User: The target is a late embryogenesis abundant protein from Zunongwangia, possibly just one domain of it: MLGGIAAGAAYYFGKDKVKGYSQALENLSFNLKSVNNISFDGLGGLSLKADVQIVNPSNLDLSIPGSMINIQQIEFFTKSGQLLGTANTNINNIAISAQGTKLLQNIPVQIPISQALGNISELLDIVGDSSNLNIATTIEIFGKQFTL

The starting design is a 76-residue minibinder: MTEDELFEFFEKNLSEEEVEKMEKIVNSGLNDEEKARAMLEMMGVKKENISDQRVAVMKFYLELIKIFLKKKEEAQ

Structure prediction before any mutation:
């Protein structure tokens, strides 16, 4: 990941900025803040809306072309590492200032019936406290795709 | 997941005691909200921790249990 990030940053901004942008991306975090609007369609499965926070703790703005974030997919995992559900969404041109945060609200998440059923106790814990869920986010930045 | 796969999942994973407790809740005079809350308490969720979102998840689970119980009766 760091190699791909460094190459992308070098192409976009030149070598002088490579270390800074690599560190900025290495330290980006995506945190589940809340779950709401739970609904179901019989055997069609469970759906919900998630609020996800992006934190940029670096001293670099991610706010110019090439450095803005395009989200392709967010995967939601139980603490045991099982894939619970996915959000296949294209949220583009996300700009985050240095030391800033961005809240993405109402992201639709689909949970297949088999995953909901097999993990019902963990699902109950997650909707009560979102810290019980791990996420993996696939983004596009610097013209390249990364999973953080 | 098919109804047959759902039936086999519950047959394998629920004890007779658990099925009996769930059947009493499903066949009670309670509304779906009250049934979902009773299911949460049976699963060990304290009353003060029963949120609207947990009730929504349990309403989903309750619908699956209804399917299971109907198929269990038909298997006689």
């Amino acid at each position: 990941m760091l190699g791909g990030i460094a190459a992308g940053a070098a192409y976009y901004f030149g070598k002088d900025k490579v270390k800074g942008y690599s560190q900025a991306l290495e330290n980006l975090s995506f945190n589940l803040k809340s779950v709401n609007n739970i609904s179901f369609d019989g055997l069609g499965g469970l759906s919900l809306k998630a609020d996800v926070q992006i934190v940029n703790p670096s001293n670099l703005d991610l706010s110019i072309p090439g450095s803005m974030i395009n989200i392709q997919q967010i995967e939601f995992f139980t603490k045991s590492g099982q894939l619970l559900g996915t959000a296949n969404t294209n949220i583009n041109n996300i700009a985050i200032s240095a030391q800033g945060t961005k809240l993405l609200q109402n992201i639709p998440v689909q949970i297949p019936i088999s995953q909901a059923l097999g993990n019902i106790s963990e699902l109950l814990d997650i909707v009560g406290d979102s810290s019980n869920l791990n996420i993996a986010t696939t983004i596009e930045i610097f013209g390249k795709q990364f999973t953080l | 997941m098919t109804e047959d796969e759902l039936f086999e999942f519950f047959e394998k994973n629920l004890s007779e005691e658990e099925v009996e407790k769930m059947e009493k809740i499903v066949n009670s005079g309670l509304n779906d909200e009250e049934k979902a809350r009773a299911m949460l308490e049976m699963m060990g969720v304290k009353k003060e921790n029963i949120s609207d979102q947990r009730v929504a998840v349990m309403k989903f689970y309750l619908e699956l249990i209804k399917i299971f119980l109907k198929k269990k009766e038909e298997a006689q």

What does the site look like?

Reply: It is mostly hydrophobic. A helical stretch of the target presents Ile113, Leu117, Ile120, Leu123, Leu124 and Val127, next to a loop carrying Ile38, Phe40 and Leu43. The binder lays its fourth helix across both, with help from its first and third. Every structure and outcome here is computed, and none comes from an experiment.

Each round mutates the binder and compares it with the reference, the best design so far.

User: In the model, do Glu3→Leu, Leu40→Ala and Lys59→Leu together tighten or loosen the complex?

Reply: They tighten the modelled complex, and this becomes the reference. Oddly, all three positions lose contact. Leu3 only grazes target Leu43, Ala40 gives up steady contact with target Leu124, and Leu59 hardly reaches target Phe40. Elsewhere, binder Phe9 gains target Gly118, binder Val57 gains target Ile120, and binder Gln53 hydrogen-bonds to the backbone of target Asn37. The binder may be settling differently, but no single mutation can take the credit.

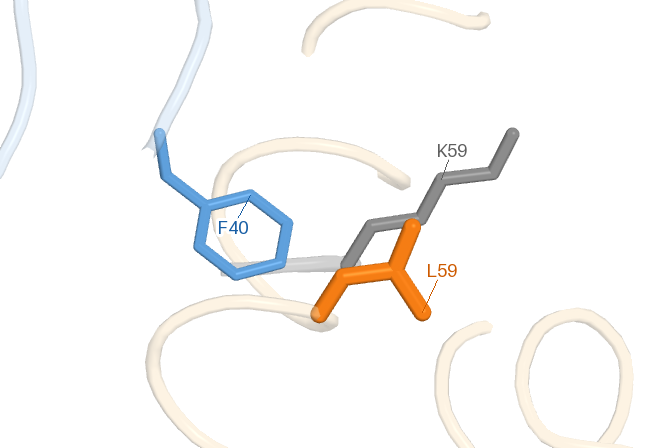
Lys59→Leu beside target Phe40, with the old side chain gray, the new one orange and target residues blue. Throughout, dashed lines are the polar contacts of just the one model drawn; only those that persist from model to model count as bonds in the text.

User: Should I prioritize Arg54→Gln when choosing binders to make?

Reply: Not on its own: predicted binding falls, so the reference stays. In the fourth helix, Gln54 keeps arginine's packing against target Leu124 and its hydrogen bond to that residue's backbone, and adds target Val127. The mutation removes a positive charge, but the contacts don't explain the decline.

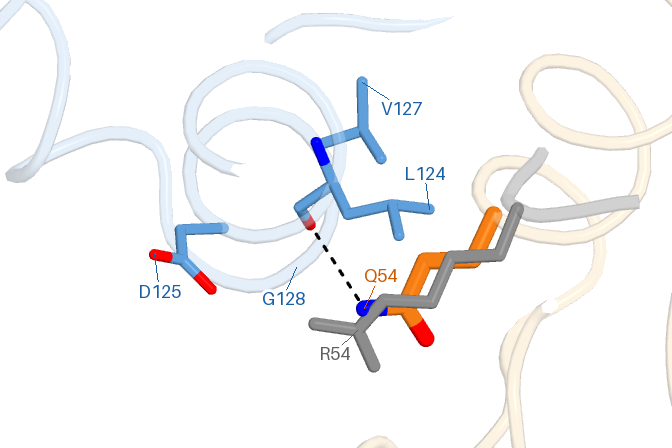
Arg54→Gln with target Leu124, Asp125, Val127 and Gly128.

User: Is the combination of Met43→His, Gln53→Asn and Arg54→Gln deleterious?

Reply: No, it is predicted to be advantageous, and all three carry forward. His43, in the third helix, rests on target Leu124 as methionine did. The shorter Asn53 trades backbone hydrogen bonds to target Asn37 and Ile38 for one to Val35, still packing against Ile38 and Val127. Gln54 keeps its hydrogen bond and now reaches target Val127 and Gly128. Since Gln54 alone does worse, the gain presumably depends on one or both of its partners.

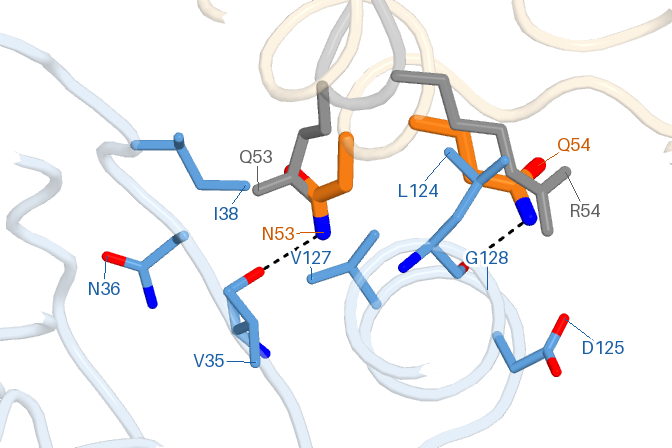
Gln53→Asn and Arg54→Gln with target Val35, Ile38, Leu124, Val127 and Gly128.

User: True or false: with Phe9→Gln, Val57→Ile and Phe60→Ile, the binder no longer binds as well as the reference.

Reply: True, it is predicted to bind far less well. Gln9 leaves target Leu117 and Gly118 for Ser114. Ile57 keeps valine's contacts and adds target Ile38. Ile60 holds target Phe40 and Leu46 and picks up Ser39, but loses Ile113 and Ala116. Removing two aromatic rings plausibly uncovers the target's hydrophobic helix, though their separate costs are unknown.

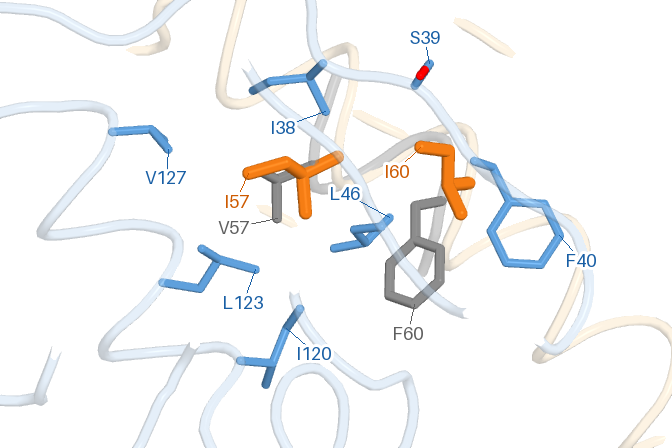
Val57→Ile and Phe60→Ile with target Ile38, Phe40, Leu46, Leu123 and Val127.

User: What's the verdict on Phe60→Tyr?

Reply: Neutral. Predicted binding is about the same, and Phe60 stays. Tyrosine still packs against target Phe40 and Leu46 and adds hydrogen bonds to the backbone of Gly42 and Gly45, while losing Ile113 and Ala116. New polar contacts with the loop may roughly offset lost packing against the helix.

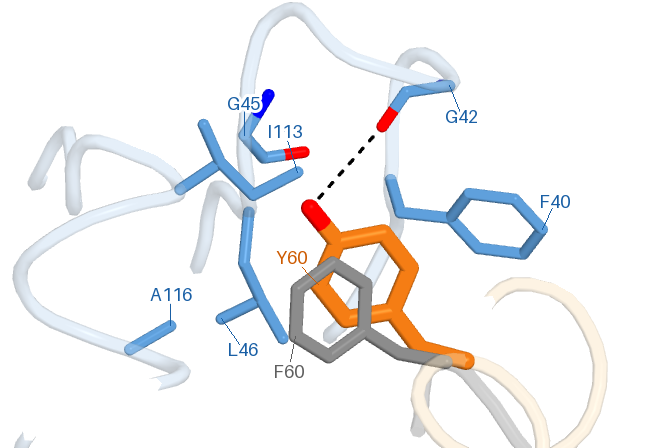
Phe60→Tyr with target Phe40, Gly42, Gly45, Leu46, Ile113 and Ala116.

User: Do Ala40→Ser, His43→Phe and Glu63→Leu tighten or loosen the modelled complex?

Reply: They loosen it greatly in the prediction and are dropped. Ala40 has only a faint contact with target Leu124, and Ser40 has no steady one. Phe43 keeps target Leu124 and adds Ile120, while binder Met58 loses Ile120. Leu63 lies against target Phe40 as glutamate does. The larger ring might displace Met58, but these small shifts don't account for so large a fall.

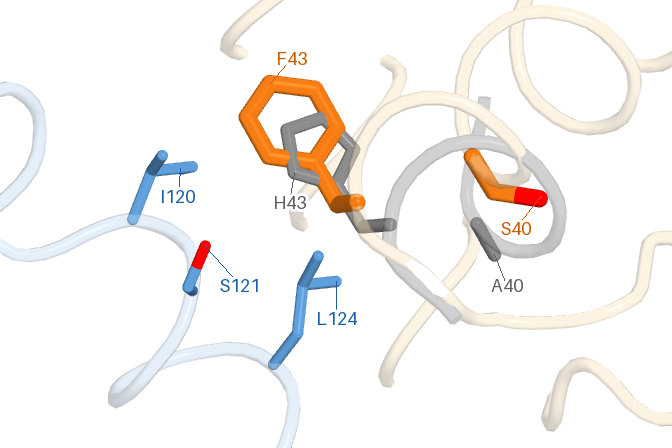
His43→Phe and Ala40→Ser with target Ile120, Ser121 and Leu124.

User: Should I prioritize a binder with Leu3→Glu, Phe60→Leu and Tyr61→Phe?

Reply: No, deprioritize it, as predicted binding falls sharply. Glu3 still meets target Leu43. Leu60 keeps target Phe40 and Leu46 but loses Ile113 and Ala116, and Phe61 keeps target Leu117 but loses Ile120. Both fourth-helix mutations thin the packing on the target's helix. Tyr60 is tolerated despite losing the same residues as Leu60, so a ring or its hydrogen bonds may matter, although this trio can't establish that.

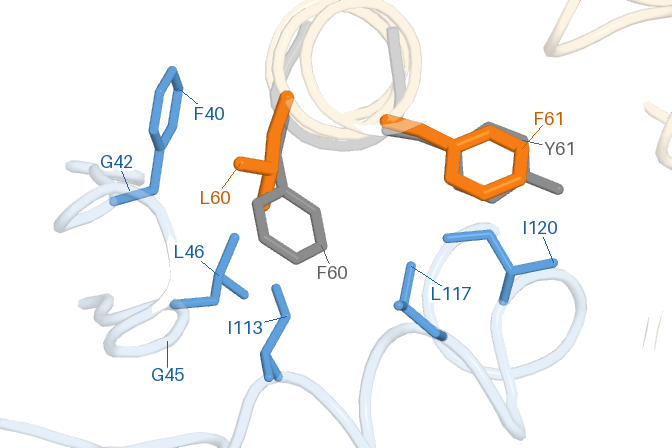
Phe60→Leu and Tyr61→Phe with target Phe40, Leu46, Ile113, Leu117 and Ile120.

User: Is Thr2→Tyr deleterious to binding?

Reply: Yes, it is predicted to be deleterious, so Thr2 stays. Threonine, just before the first helix, only brushes target Leu43. Tyrosine finds no lasting contact, and binder Glu63 loses target Phe40. Threonine often caps the start of a helix, so losing that role is one possible cause.

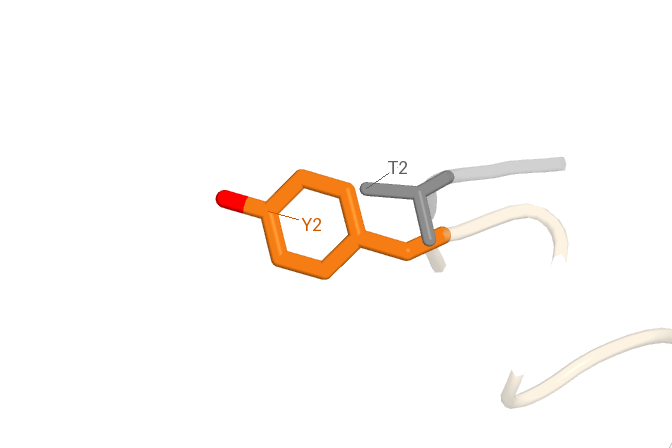
Thr2→Tyr, with no target residue close enough to be drawn.

User: True or false: with Leu59→Lys, the binder no longer matches the reference.

Reply: False, it is predicted to bind about as well, and Leu59 is kept. Leucine just skims target Phe40, whereas lysine makes no steady contact and binder Leu64 picks up Phe40. This position seems to contribute little, which suggests that it did not drive the first round's gain.

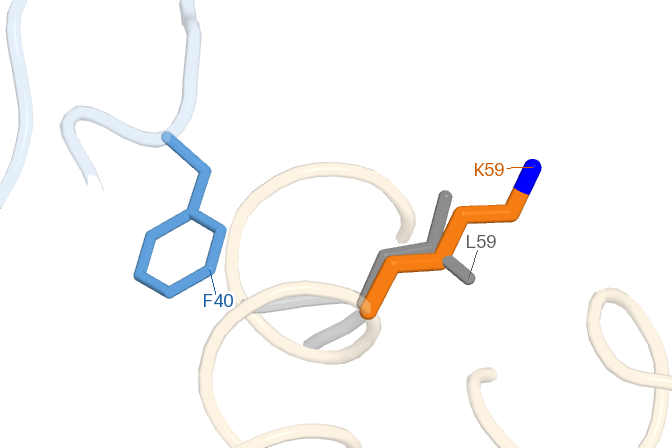
Leu59→Lys beside target Phe40.

User: What's the verdict on Ala40→Tyr?

Reply: Strongly unfavourable, with much weaker predicted binding, so alanine remains. Ala40 sits in the third helix at the edge of target Leu124. With tyrosine, the model cannot place the binder reliably, leaving no new contacts to interpret. A bulky ring may not fit there, either against the target or within the binder's own fold.

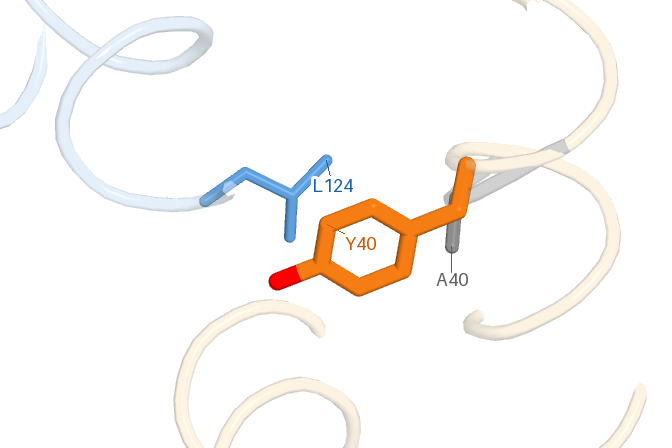
Ala40→Tyr near target Leu124, with the variant laid onto the earlier design's pose.

User: Do Phe10→Tyr, Ala56→Gln and Tyr61→His tighten or loosen the complex?

Reply: They loosen the computed complex, and the reference is unchanged. Tyr10 still covers target Leu117, and Gln56 still meets target Ile38. The clearest difference is that His61 scarcely reaches target Leu117 and Ile120, both of which tyrosine packs against. A smaller, more polar ring probably suits that patch poorly, but the other two mutations also add polarity and may share the cost.

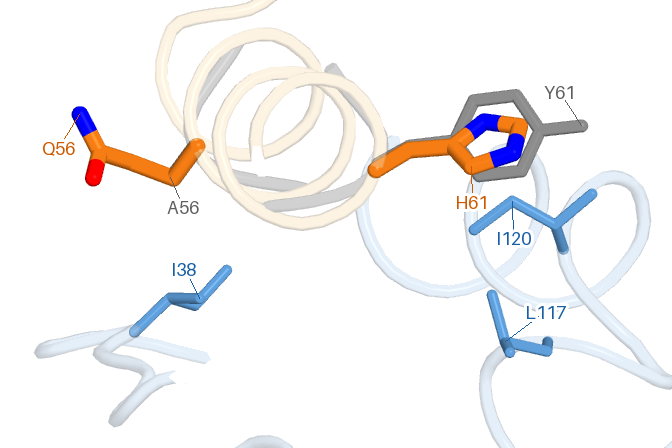
Tyr61→His and Ala56→Gln with target Ile38, Leu117 and Ile120.

User: Should I prioritize Leu3→Glu by itself?

Reply: Yes, prioritize it. Predicted binding rises, and the starting glutamate returns to the reference. Leucine packs against target Leu43 while glutamate only grazes it, so the contacts don't explain the gain. A negative charge near the start of a helix can stabilize it, which may apply here. The result also points to positions 60 and 61 as the likelier problem in the earlier trio containing Glu3.

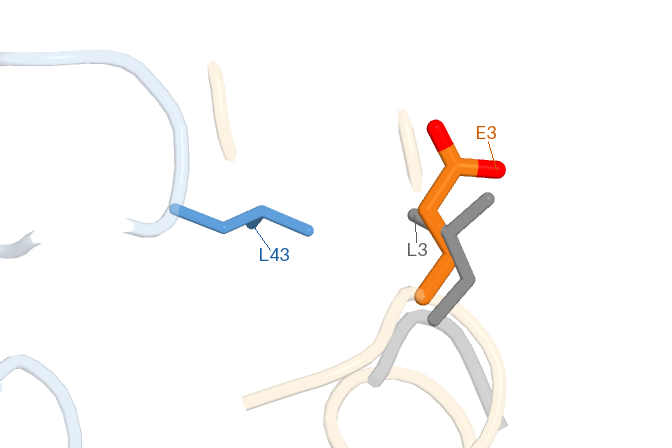
Leu3→Glu beside target Leu43.

User: Is Glu63→Gln deleterious?

Reply: No, it is neutral in the prediction, and Glu63 stays. Both side chains lie against target Phe40 from the fourth helix. They are nearly the same shape, so the negative charge appears unnecessary for this contact.

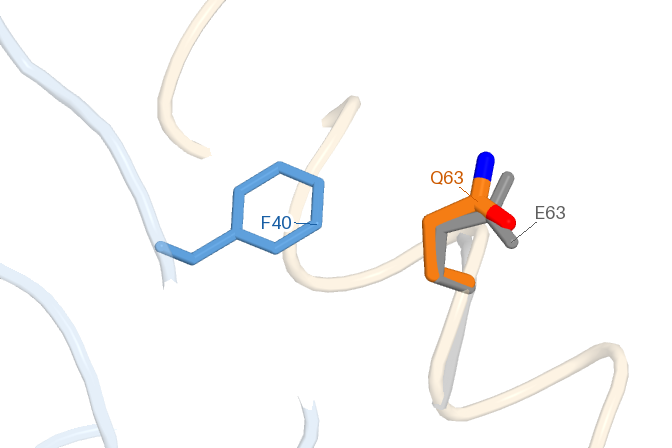
Glu63→Gln beside target Phe40.

User: True or false: with Phe9→Trp, the binder falls short of the reference.

Reply: False, modelled binding is about equal, so Phe9 is retained. Either ring packs against target Leu117 from the first helix, and binder Gln54 loses target Val127 in the variant. There seems to be room for a larger aromatic, but it finds no additional partner.

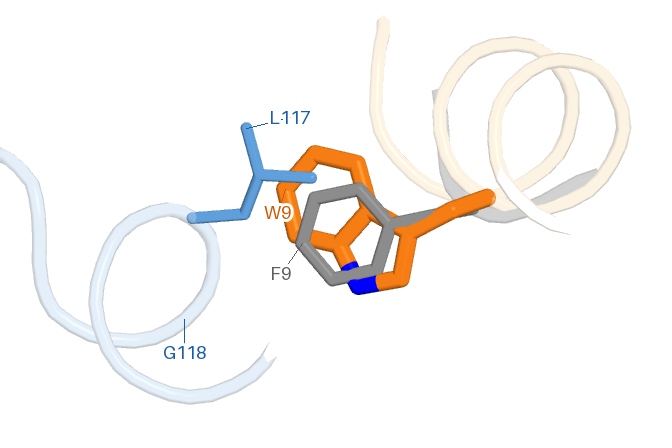
Phe9→Trp with target Leu117 and Gly118.

User: What's the verdict on Leu64→Lys?

Reply: Favourable. Predicted binding improves, and Lys64 joins the reference. Lysine preserves leucine's packing against target Ile113 and Leu117 and adds a hydrogen bond to the backbone of Gly42. Nearby, binder Phe60 exchanges target Ile113 for Leu117 and Ile120, and binder Leu59 packs against target Phe40. Lysine probably suits this spot because its hydrocarbon stem can cover hydrophobic residues while its amino tip reaches the loop.

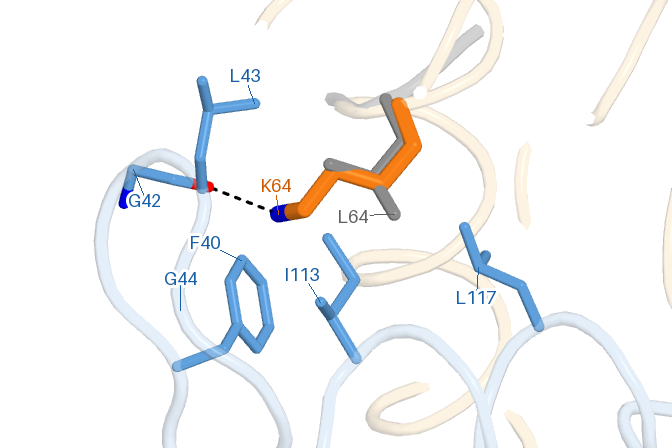
Leu64→Lys with target Phe40, Gly42, Leu43, Ile113 and Leu117.

User: Does Glu63→Asp tighten or loosen the modelled complex?

Reply: Neither, the prediction is essentially unchanged, and glutamate stays. The shorter aspartate still meets target Phe40. Binder Lys64 gains target Leu43, while binder Leu59 loses target Phe40 and binder Phe60 loses target Ile120. Taken with Gln63, this suggests some freedom in both length and charge.

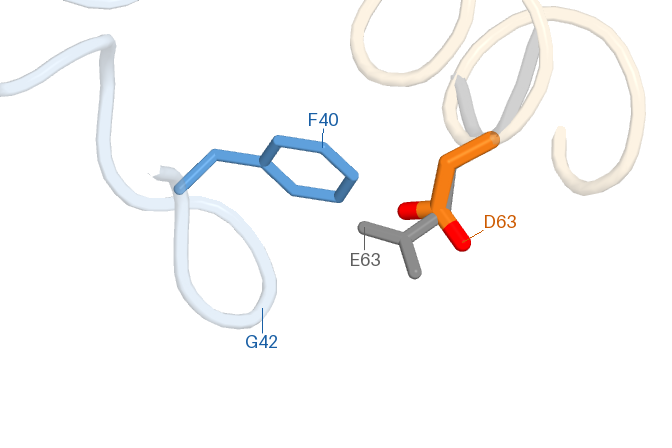
Glu63→Asp with target Phe40 and Gly42.

User: Should I prioritize Ala40→Leu, Leu59→Pro and Tyr61→Ile together?

Reply: No, predicted binding drops steeply, and the model finds no dependable arrangement for the complex. In the reference, Ala40 borders target Leu124, Leu59 rests on target Phe40, and Tyr61 covers target Leu117 and Ile120. Proline could disrupt the fourth helix, and isoleucine removes an aromatic contact. Leu40 is present in the starting design, so it seems unlikely to explain this alone.

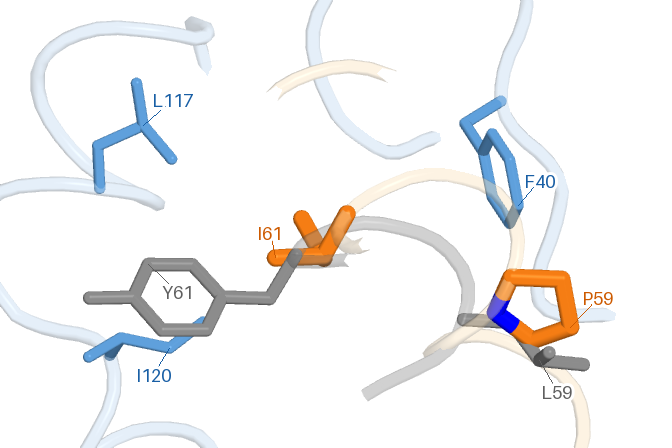
Tyr61→Ile and Leu59→Pro near target Phe40, Leu117 and Ile120, with the variant laid onto the earlier design's pose.

User: Which design comes out best overall?

Reply: The reference established by Leu64→Lys: MTEDELFEFFEKNLSEEEVEKMEKIVNSGLNDEEKARAMAEMHGVKKENISDNQVAVMLFYLEKIKIFLKKKEEAQ

It differs from the start by Leu40→Ala, Met43→His, Gln53→Asn, Arg54→Gln, Lys59→Leu and Leu64→Lys. It is predicted to bind far better, with a confidently modelled interface.

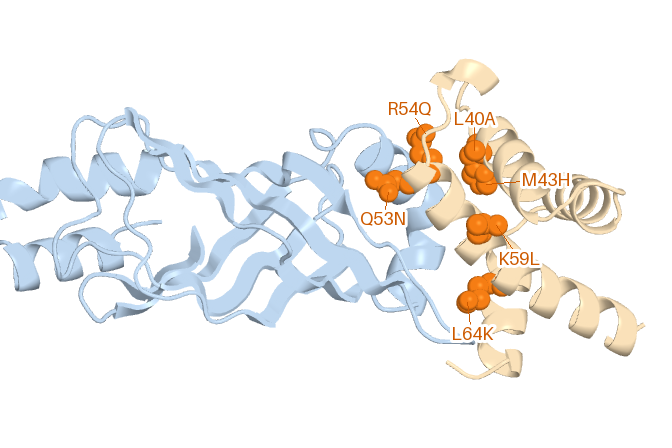
The whole final complex, with the target pale blue, the binder pale orange and side chains that differ from the start as orange spheres.

User: So what does this target want from a binder?

Reply: The predictions favor a hydrophobic face on an intact fourth helix, bordered by side chains that hydrogen-bond to the target's backbone. Binder Phe60 bridges target Phe40 and Leu46 and the target's helix, with tyrosine a comparable alternative. Binder Tyr61 covers target Leu117 and Ile120, binder Phe9 and Phe10 add aromatic packing on Leu117, and binder Val57 and Met58 meet target Leu124.

Around that core, the predictions favor binder Lys64 reaching target Gly42. They also favor binder Asn53 and Gln54, bonded to target Val35 and Leu124, as a set with binder His43. Elsewhere on the binder, they prefer alanine at 40, threonine at 2 and glutamate at 3, while 59 accepts leucine or lysine and 63 accepts glutamate, glutamine or aspartate.

They disfavor tyrosine at binder positions 2 and 40, and Gln54 without its partners. On the less certain evidence of combined mutations, they also disfavor losing the rings at 9 and 60, replacing Tyr61, or putting proline in the fourth helix.